# Side-chain changes in a minibinder against ribosomal protein uS9

The target was small ribosomal subunit protein uS9 from the Patescibacteria group.

Target sequence: MVSPETEGGGRYWESVGRRKTAIARARLFTRGDKGIWVNEKTLADYFPQPKHQQMASEAIDTMNTEDRFRVTIRVRGGGTSAQAEAVRHATARALVLFNGEFRKRLKRAGFLTRDPRAKERKKFGLKKARRAPQWGKR

Starting binder sequence: QDGGPTEDEVHAILERVTEIFERLYAILDERYGKDSPPYRAAERAYNIISVALWRMLEEAEERERRARQ

Here is the predicted structure of the unmutated complex.
């Protein structure tokens, strides 16, 4: 049983993140071995592709807190890319719970907001031309 | 079949709850500002609800795994 108040382990900050159908629950502990574990695996074991690995740790890295926390994550649903985004979202939200001063920086980096309008964007059919093409999406 | 929600149903509920809270955040931000007491209360409520839904999701997944054998 993974307990947030594991003896001596003490406090943690817990939040849930989401991307499409992927959801993640992150817990930040200030004690214990520092690092990121996803579904009881190391970050590299769970996300073997470097792109997803970097995305999953991006909030922690951007806030320069890589050595400050033991981060445990449970994630499920969606594909691997969506899961990595959900993890980023969950860890960003947990960092804000830990220290509200992180909120502005995390929001500026885009980790607290996302645009998951894939299903609502269907009315354009294609993401092109007057219909929000590539460069035209500025 | 077992009287509990399916994994798909719990996922759908979580998606709807998140969407509702995103709209609530926009309203509270406009009316009271980011980091206002009501805005922060909504963030805490979402966190509590979403964690509870996570537990339900785990239970549904376990029920469906058992039912597949």
């Amino acid at each position: 049983m993974v307990s947030p108040e594991t003896e001596g382990g003490g406090r943690y900050w817990e939040s849930v993140g989401r991307r499409k159908t992927a959801i993640a629950r992150a817990r930040l502990f200030t004690r214990g071995d520092k690092g990121i574990w996803v579904n009881e695996k190391t970050l590299a074991d769970y996300f073997p592709q470097p792109k997803h690995q970097q995305m999953a740790s991006e909030a922690i890295d951007t806030m320069n807190t890589e050595d400050r926390f033991r981060v445990t994550i449970r994630v499920r649903g969606g594909g691997t890319s969506a899961q990595a985004e959900a993890v980023r979202h969950a860890t960003a939200r947990a960092l804000v719970l830990f220290n509200g001063e992180f909120r502005k920086r995390l929001k500026r980096a885009g980790f607290l907001t996302r645009d998951p309008r894939a299903k609502e964007r269907k009315k354009f059919g294609l993401k092109k031309a007057r219909r929000a093409p590539q460069w035209g999406k500025r | 079949q077992d009287g509990g929600p399916t994994e798909d149903e719990v996922h759908a509920i979580l998606e709807r709850v998140t969407e509702i809270f995103e709209r609530l955040y926009a309203i509270l931000d406009e009316r009271y500002g980011k980091d206002s007491p009501p805005y922060r209360a909504a963030e805490r409520a979402y966190n509590i609800i979403s964690v509870a839904l996570w537990r339900m999701l785990e239970e549904a997944e376990e029920r469906e795994r058992r039912a597949r054998q």

All structures and changes in binding described here were computed, not measured.

## The target's strands and the binder's first helix

Asp35Tyr with Trp54Leu was predicted to bind worse than the parent, meaning the best design so far, here the starting binder. Loop residue Asp35 had formed a salt bridge with target Arg103, while Trp54, in helix 2, covered target strand residues 23–25 and 74–76. The mutant could not be placed reliably, and neither change could be blamed alone.

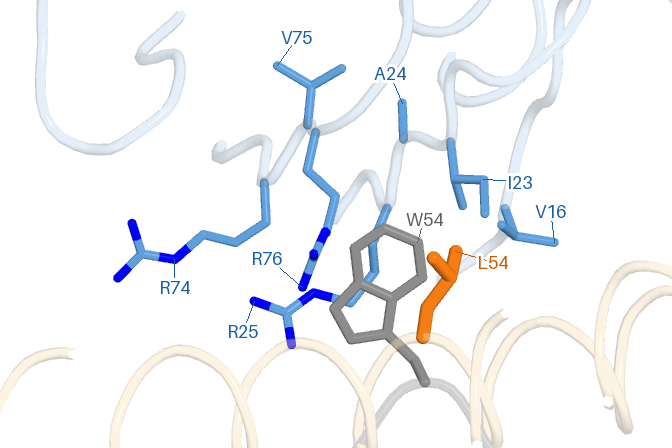
Trp54Leu near target Ile23, Arg25, Arg74 and Arg76, with the old side chain gray, the new one orange and target residues blue. Here and below, any dashes link polar atoms that lie close in one sampled model; the description keeps to bonds found in a majority of the models.

The helix 1 mutant Thr18Phe was predicted to be affinity-neutral and was not kept. Threonine had rested against target Arg18, whereas phenylalanine met target Arg114 as the binder shifted. Binder Glu15 gained a salt bridge to target Arg18, but binder Asn47 stopped packing against target Ser15, so gains and losses may have cancelled.

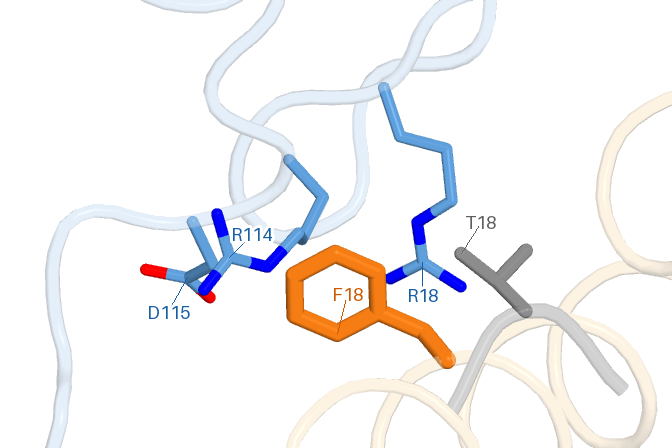
Thr18Phe with target Arg18, Arg114 and Asp115.

The binder bearing Glu15Ile, also in helix 1, was predicted to engage the target far more tightly and became the parent. Glutamate had only grazed target Arg18 and Thr21; isoleucine nestled against both and against target Ile23. Burying a branched, nonpolar side chain probably outweighed the packing lost by binder Asn47 and Trp54 against target Ser15 and Arg76, respectively.

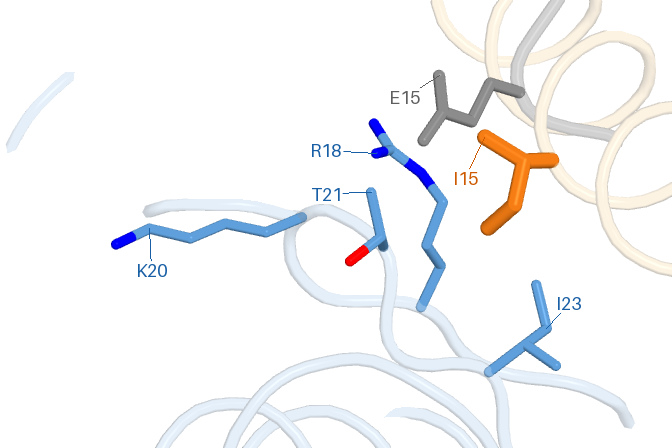
Glu15Ile with target Arg18, Thr21 and Ile23.

With His11Glu, one helical turn away, predicted affinity fell far below the parent's. Histidine had hydrogen-bonded to the target's Thr21 backbone and Arg76, and leaned on its Ile23 and Arg76. No dependable bound structure emerged. Glutamate might suit a nearby arginine, but it lacks histidine's ring and hydrogen-bond donor, which may explain the loss.

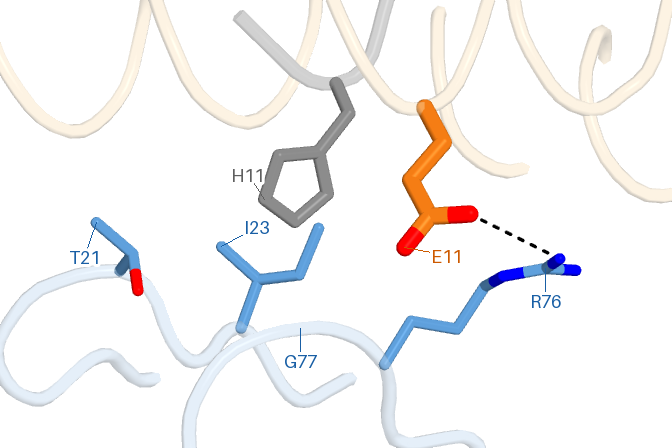
His11Glu with target Thr21, Ile23 and Arg76.

## Contacts along both helices

Against the parent, Arg40Pro in helix 2 was computed to bind worse. Arginine had packed against target Arg103 despite their shared charge. Proline made no lasting contact, and binder Asp35 lost its bridge to that same arginine. Lost packing or a disturbed backbone may have cost more than removing the repulsion saved.

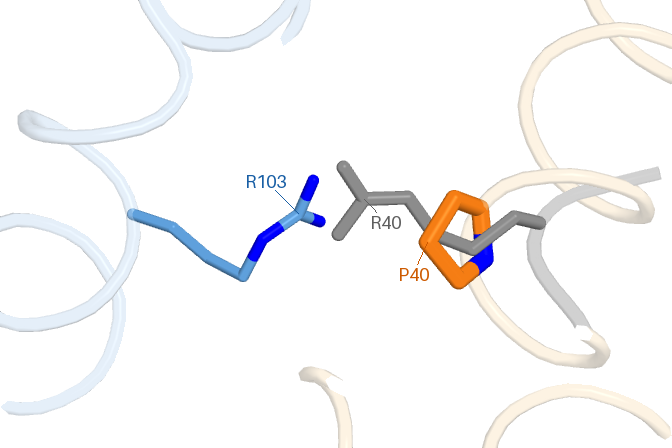
Arg40Pro with target Arg103.

The mutant combining Glu22Asp and Trp54Lys was predicted to be strongly affinity-reducing. Glu22, in helix 1, had bridged target Arg18 and Arg114, while Trp54 lay across target Ile23, Ala24, Arg25 and Arg74. The mutant's placement was uncertain. A lysine among arginines was a plausible liability, though this pair did not isolate it.

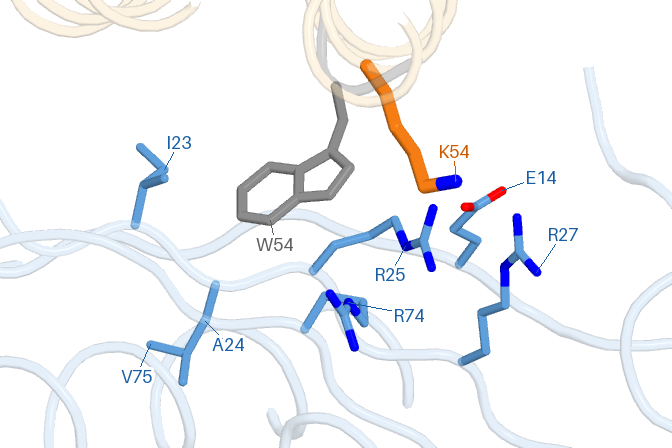
Trp54Lys laid onto the parent's pose, with target Ile23, Ala24, Arg25 and Arg74.

The binder bearing His11Asp was expected to hold the target far less tightly than the parent did. Like glutamate, aspartate gave no trustworthy complex. Two acids of different length had now fared alike, suggesting that histidine's packing and its hydrogen bonds to target Thr21 and Arg76 mattered more than complementary charge.

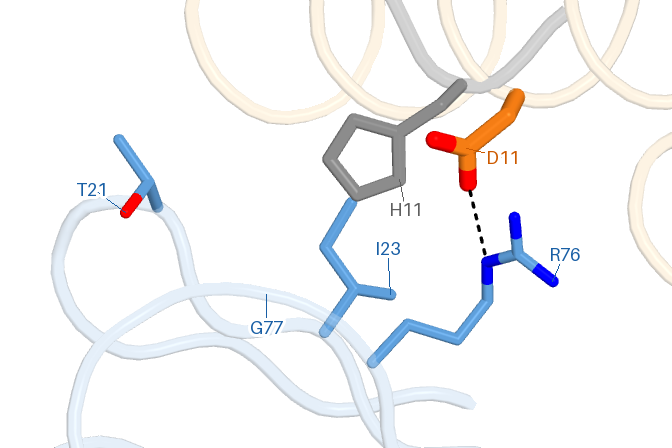
His11Asp with target Thr21, Ile23 and Arg76.

With Ser50Met and Trp54Leu together in helix 2, modelled affinity diminished sharply. The binder sat differently: methionine kept serine's contact with target Val16 and added target Ile23, while leucine met target Arg18 instead of the tryptophan's patch. Leucine was probably too small to replace the broad ring, although the bulkier methionine could also have moved the binder.

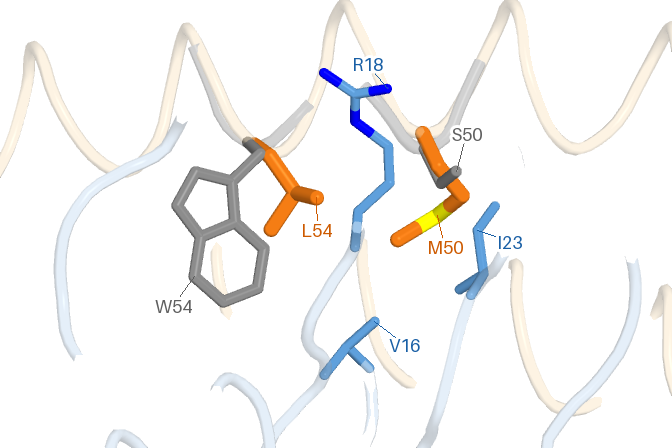
Ser50Met and Trp54Leu with target Val16, Arg18 and Ile23, the parent laid onto the new pose.

## Acidic residues of the first helix

Glu7Ala with Glu22Asp was predicted to bind about as well as the parent, which was retained. Alanine gave up a salt bridge to target Arg76, and the shorter aspartate kept target Arg18 but lost target Arg114. Those two lost bridges appeared dispensable, pointing to Trp54Lys as the likelier cause of the earlier drop with Glu22Asp.

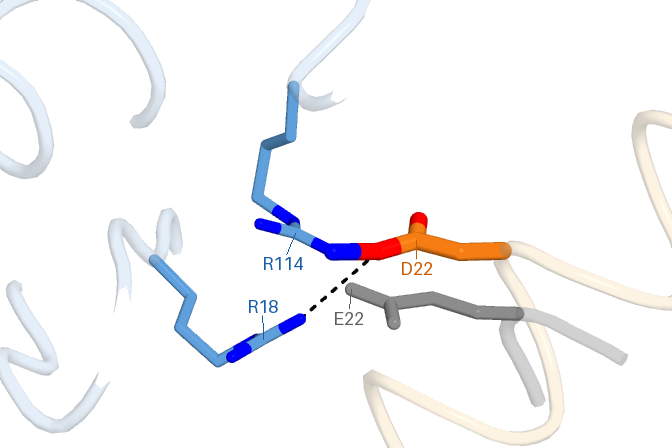
Glu22Asp with target Arg18 and Arg114.

The mutant pairing Glu19Ala with Glu22Asp was computed to be affinity-reducing. Alanine lost Glu19's salt bridge to target Arg18, while Asp22 still bridged that arginine and touched target Arg114. Binder Asp35 also parted from target Arg103. Since Glu22Asp had just been tolerated, removing Glu19 was the likelier cost, at least beside a shortened acid.

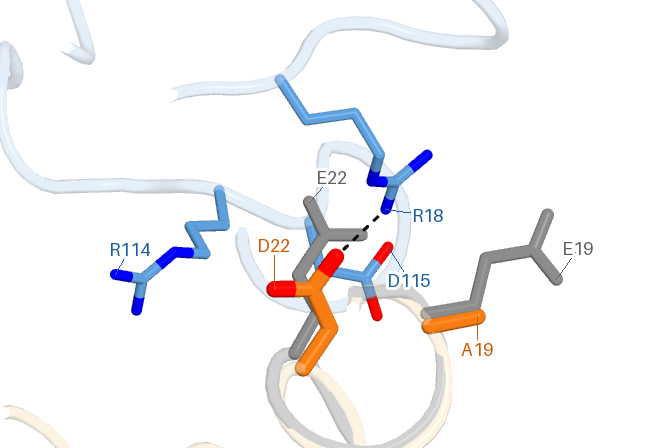
Glu19Ala and Glu22Asp with target Arg18 and Arg114, the parent laid onto the new pose.

## Around target Arg76 and Glu14

The binder bearing Leu57Arg in helix 2 was predicted to engage less tightly than the parent. Both side chains lay against target Arg76, but arginine brought a positive charge close to it, and repulsion probably accounted for the difference.

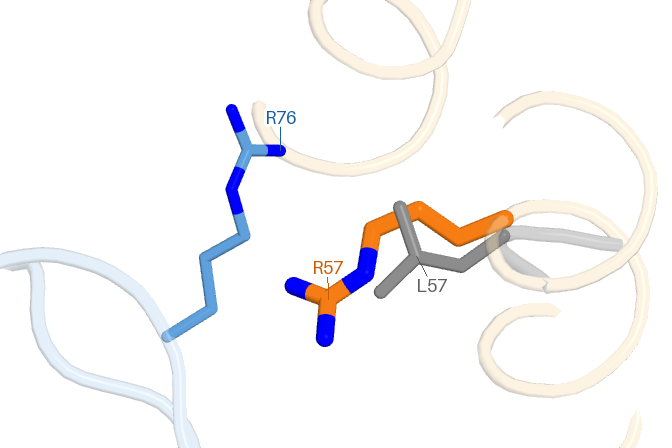
Leu57Arg with target Arg76, the parent laid onto the new pose.

For Asn47Tyr, also in helix 2, predicted affinity was greatly diminished. Asparagine had hydrogen-bonded to the target's Glu14 backbone and Ser15, whereas tyrosine merely brushed its Glu14 and Leu97. A new bridge from binder Glu61 to target Arg74 did not compensate. This site seemed to need a compact polar partner.

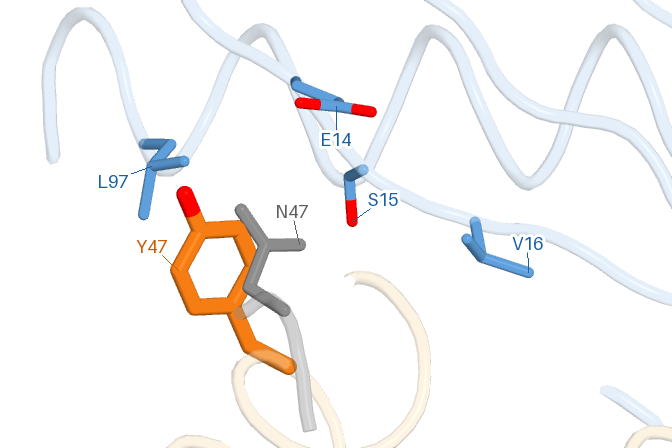
Asn47Tyr with target Glu14, Ser15 and Leu97.

Against the parent, Asp8Tyr in helix 1 was equivalent in predicted binding and was set aside. Aspartate's bridge to target Arg76 vanished, and tyrosine found no steady partner. Binder Asp35 also lost target Arg103. New contacts from binder Lys34 and Trp54 to target Lys107 and Arg76, respectively, may have offset this.

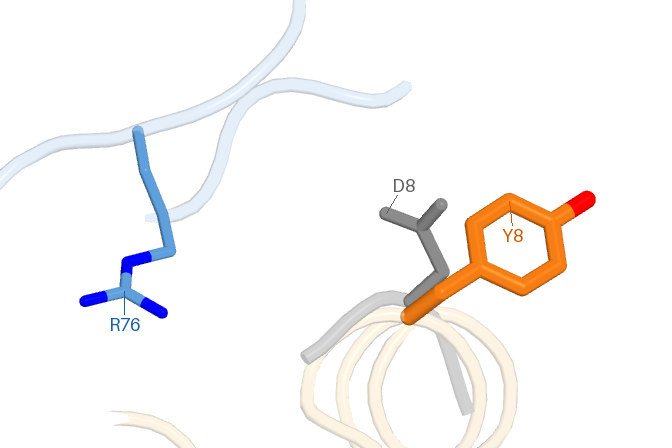
Asp8Tyr with target Arg76.

## The target's helices and neighbouring strands

The helix 2 mutant Glu43Lys with Glu58Lys was predicted to be strongly affinity-reducing. The glutamates had bridged target Arg103 and Arg25, respectively, and no reliable complex was obtained with the lysines. Attraction presumably became repulsion, though each change's share remained unknown.

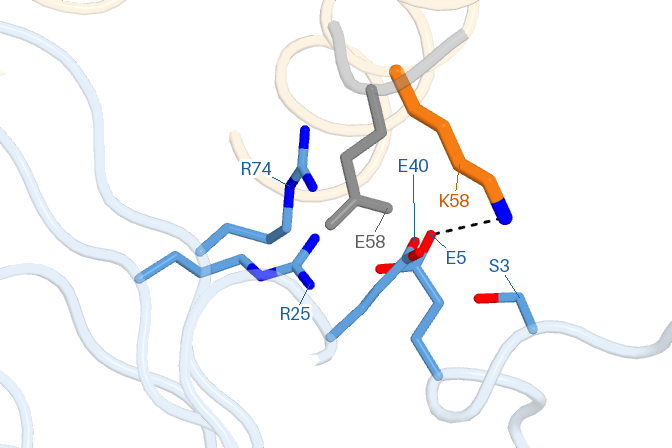
Glu58Lys with target Arg25 and Arg74.

The binder bearing the loop change Lys34Asp was predicted to engage more tightly and became the parent. Lysine had lain against target Lys107; aspartate formed a salt bridge with it and touched target Arg103. Binder Asp29 also bridged target Lys107, and binder Tyr46 hydrogen-bonded to the target's Val16 backbone, although binder Asp35 lost its bridge. An acid probably suited this basic patch better.

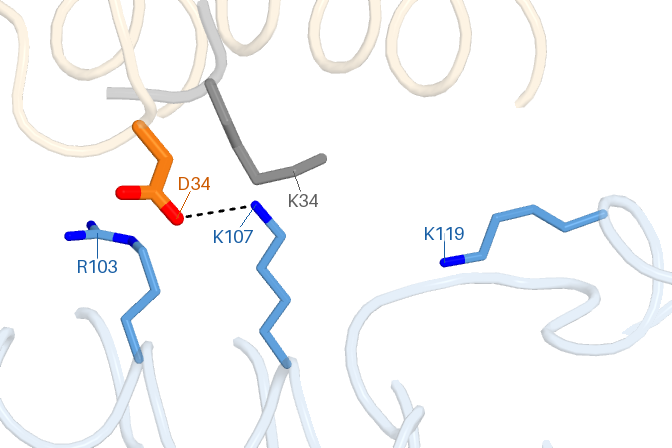
Lys34Asp with target Arg103, Lys107 and Lys119.

With Tyr25Lys in helix 1 and Glu43Asp in helix 2, computed affinity fell far below the new parent's. Tyrosine had scarcely reached target Arg93, whereas lysine put a like charge beside it. The shortened acid switched from target Arg103 to Arg93. Farther off, binder His11 lost its hold on target Thr21 and Ile23, suggesting a wider disturbance that either change might have caused.

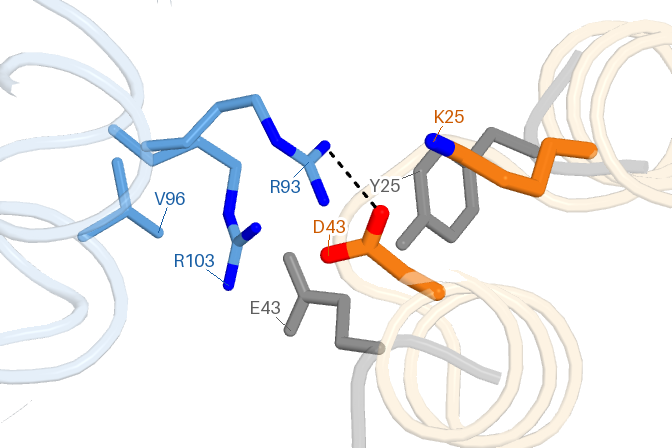
Tyr25Lys and Glu43Asp with target Arg93 and Arg103.

Against the parent, Thr18Phe with Tyr46Gln was predicted to bind better, and both changes were kept. Where threonine had touched target Arg18, phenylalanine spread over target Val16, Gly17, Arg18 and His89. In helix 2, glutamine hydrogen-bonded to target Arg93, replacing tyrosine's packing there and its bond to the target's Val16 backbone. Thr18Phe had been neutral in the starting binder, so the gain could have come from glutamine, the pairing or the altered parent.

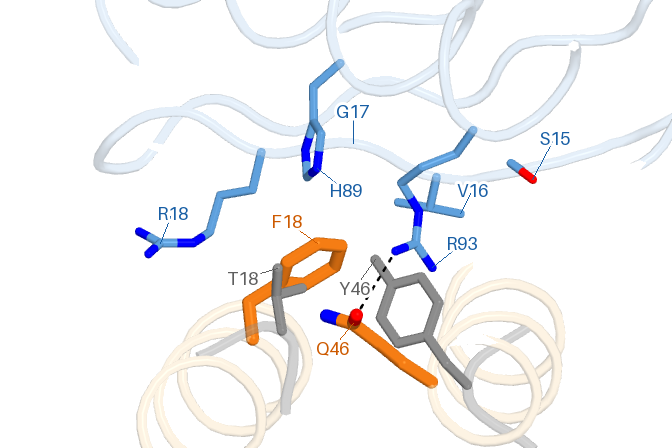
Thr18Phe and Tyr46Gln with target Val16, Gly17, Arg18, His89 and Arg93.

## The whole interface

The best design carried Glu15Ile, Thr18Phe, Lys34Asp and Tyr46Gln. It was predicted to bind far better than the starting binder, with a confidently modelled interface.

Final binder sequence: QDGGPTEDEVHAILIRVFEIFERLYAILDERYGDDSPPYRAAERAQNIISVALWRMLEEAEERERRARQ

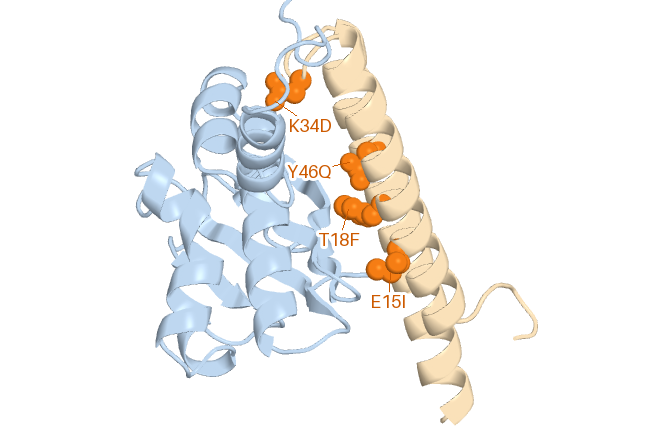
The final complex, with the target pale blue, the binder pale orange and side chains that differ from the start as orange spheres.

Against the target's strands, the predictions favored nonpolar packing from binder Ile15 and Trp54, although the tryptophan was only ever replaced alongside another change. They also favored hydrogen bonds from binder His11 and Asn47, and its Phe18 and Gln46 as a pair. Facing the target's basic residues, they preferred an acid at binder position 34, and probably at 19, 43 and 58, while those at 7 and 8 seemed expendable.

In the binder, the predictions argued against acids at 11, proline at 40, a bulky ring at 47 and, probably, smaller side chains at 54. They also disfavored new positive charges beside the target's arginines, most clearly at binder position 57.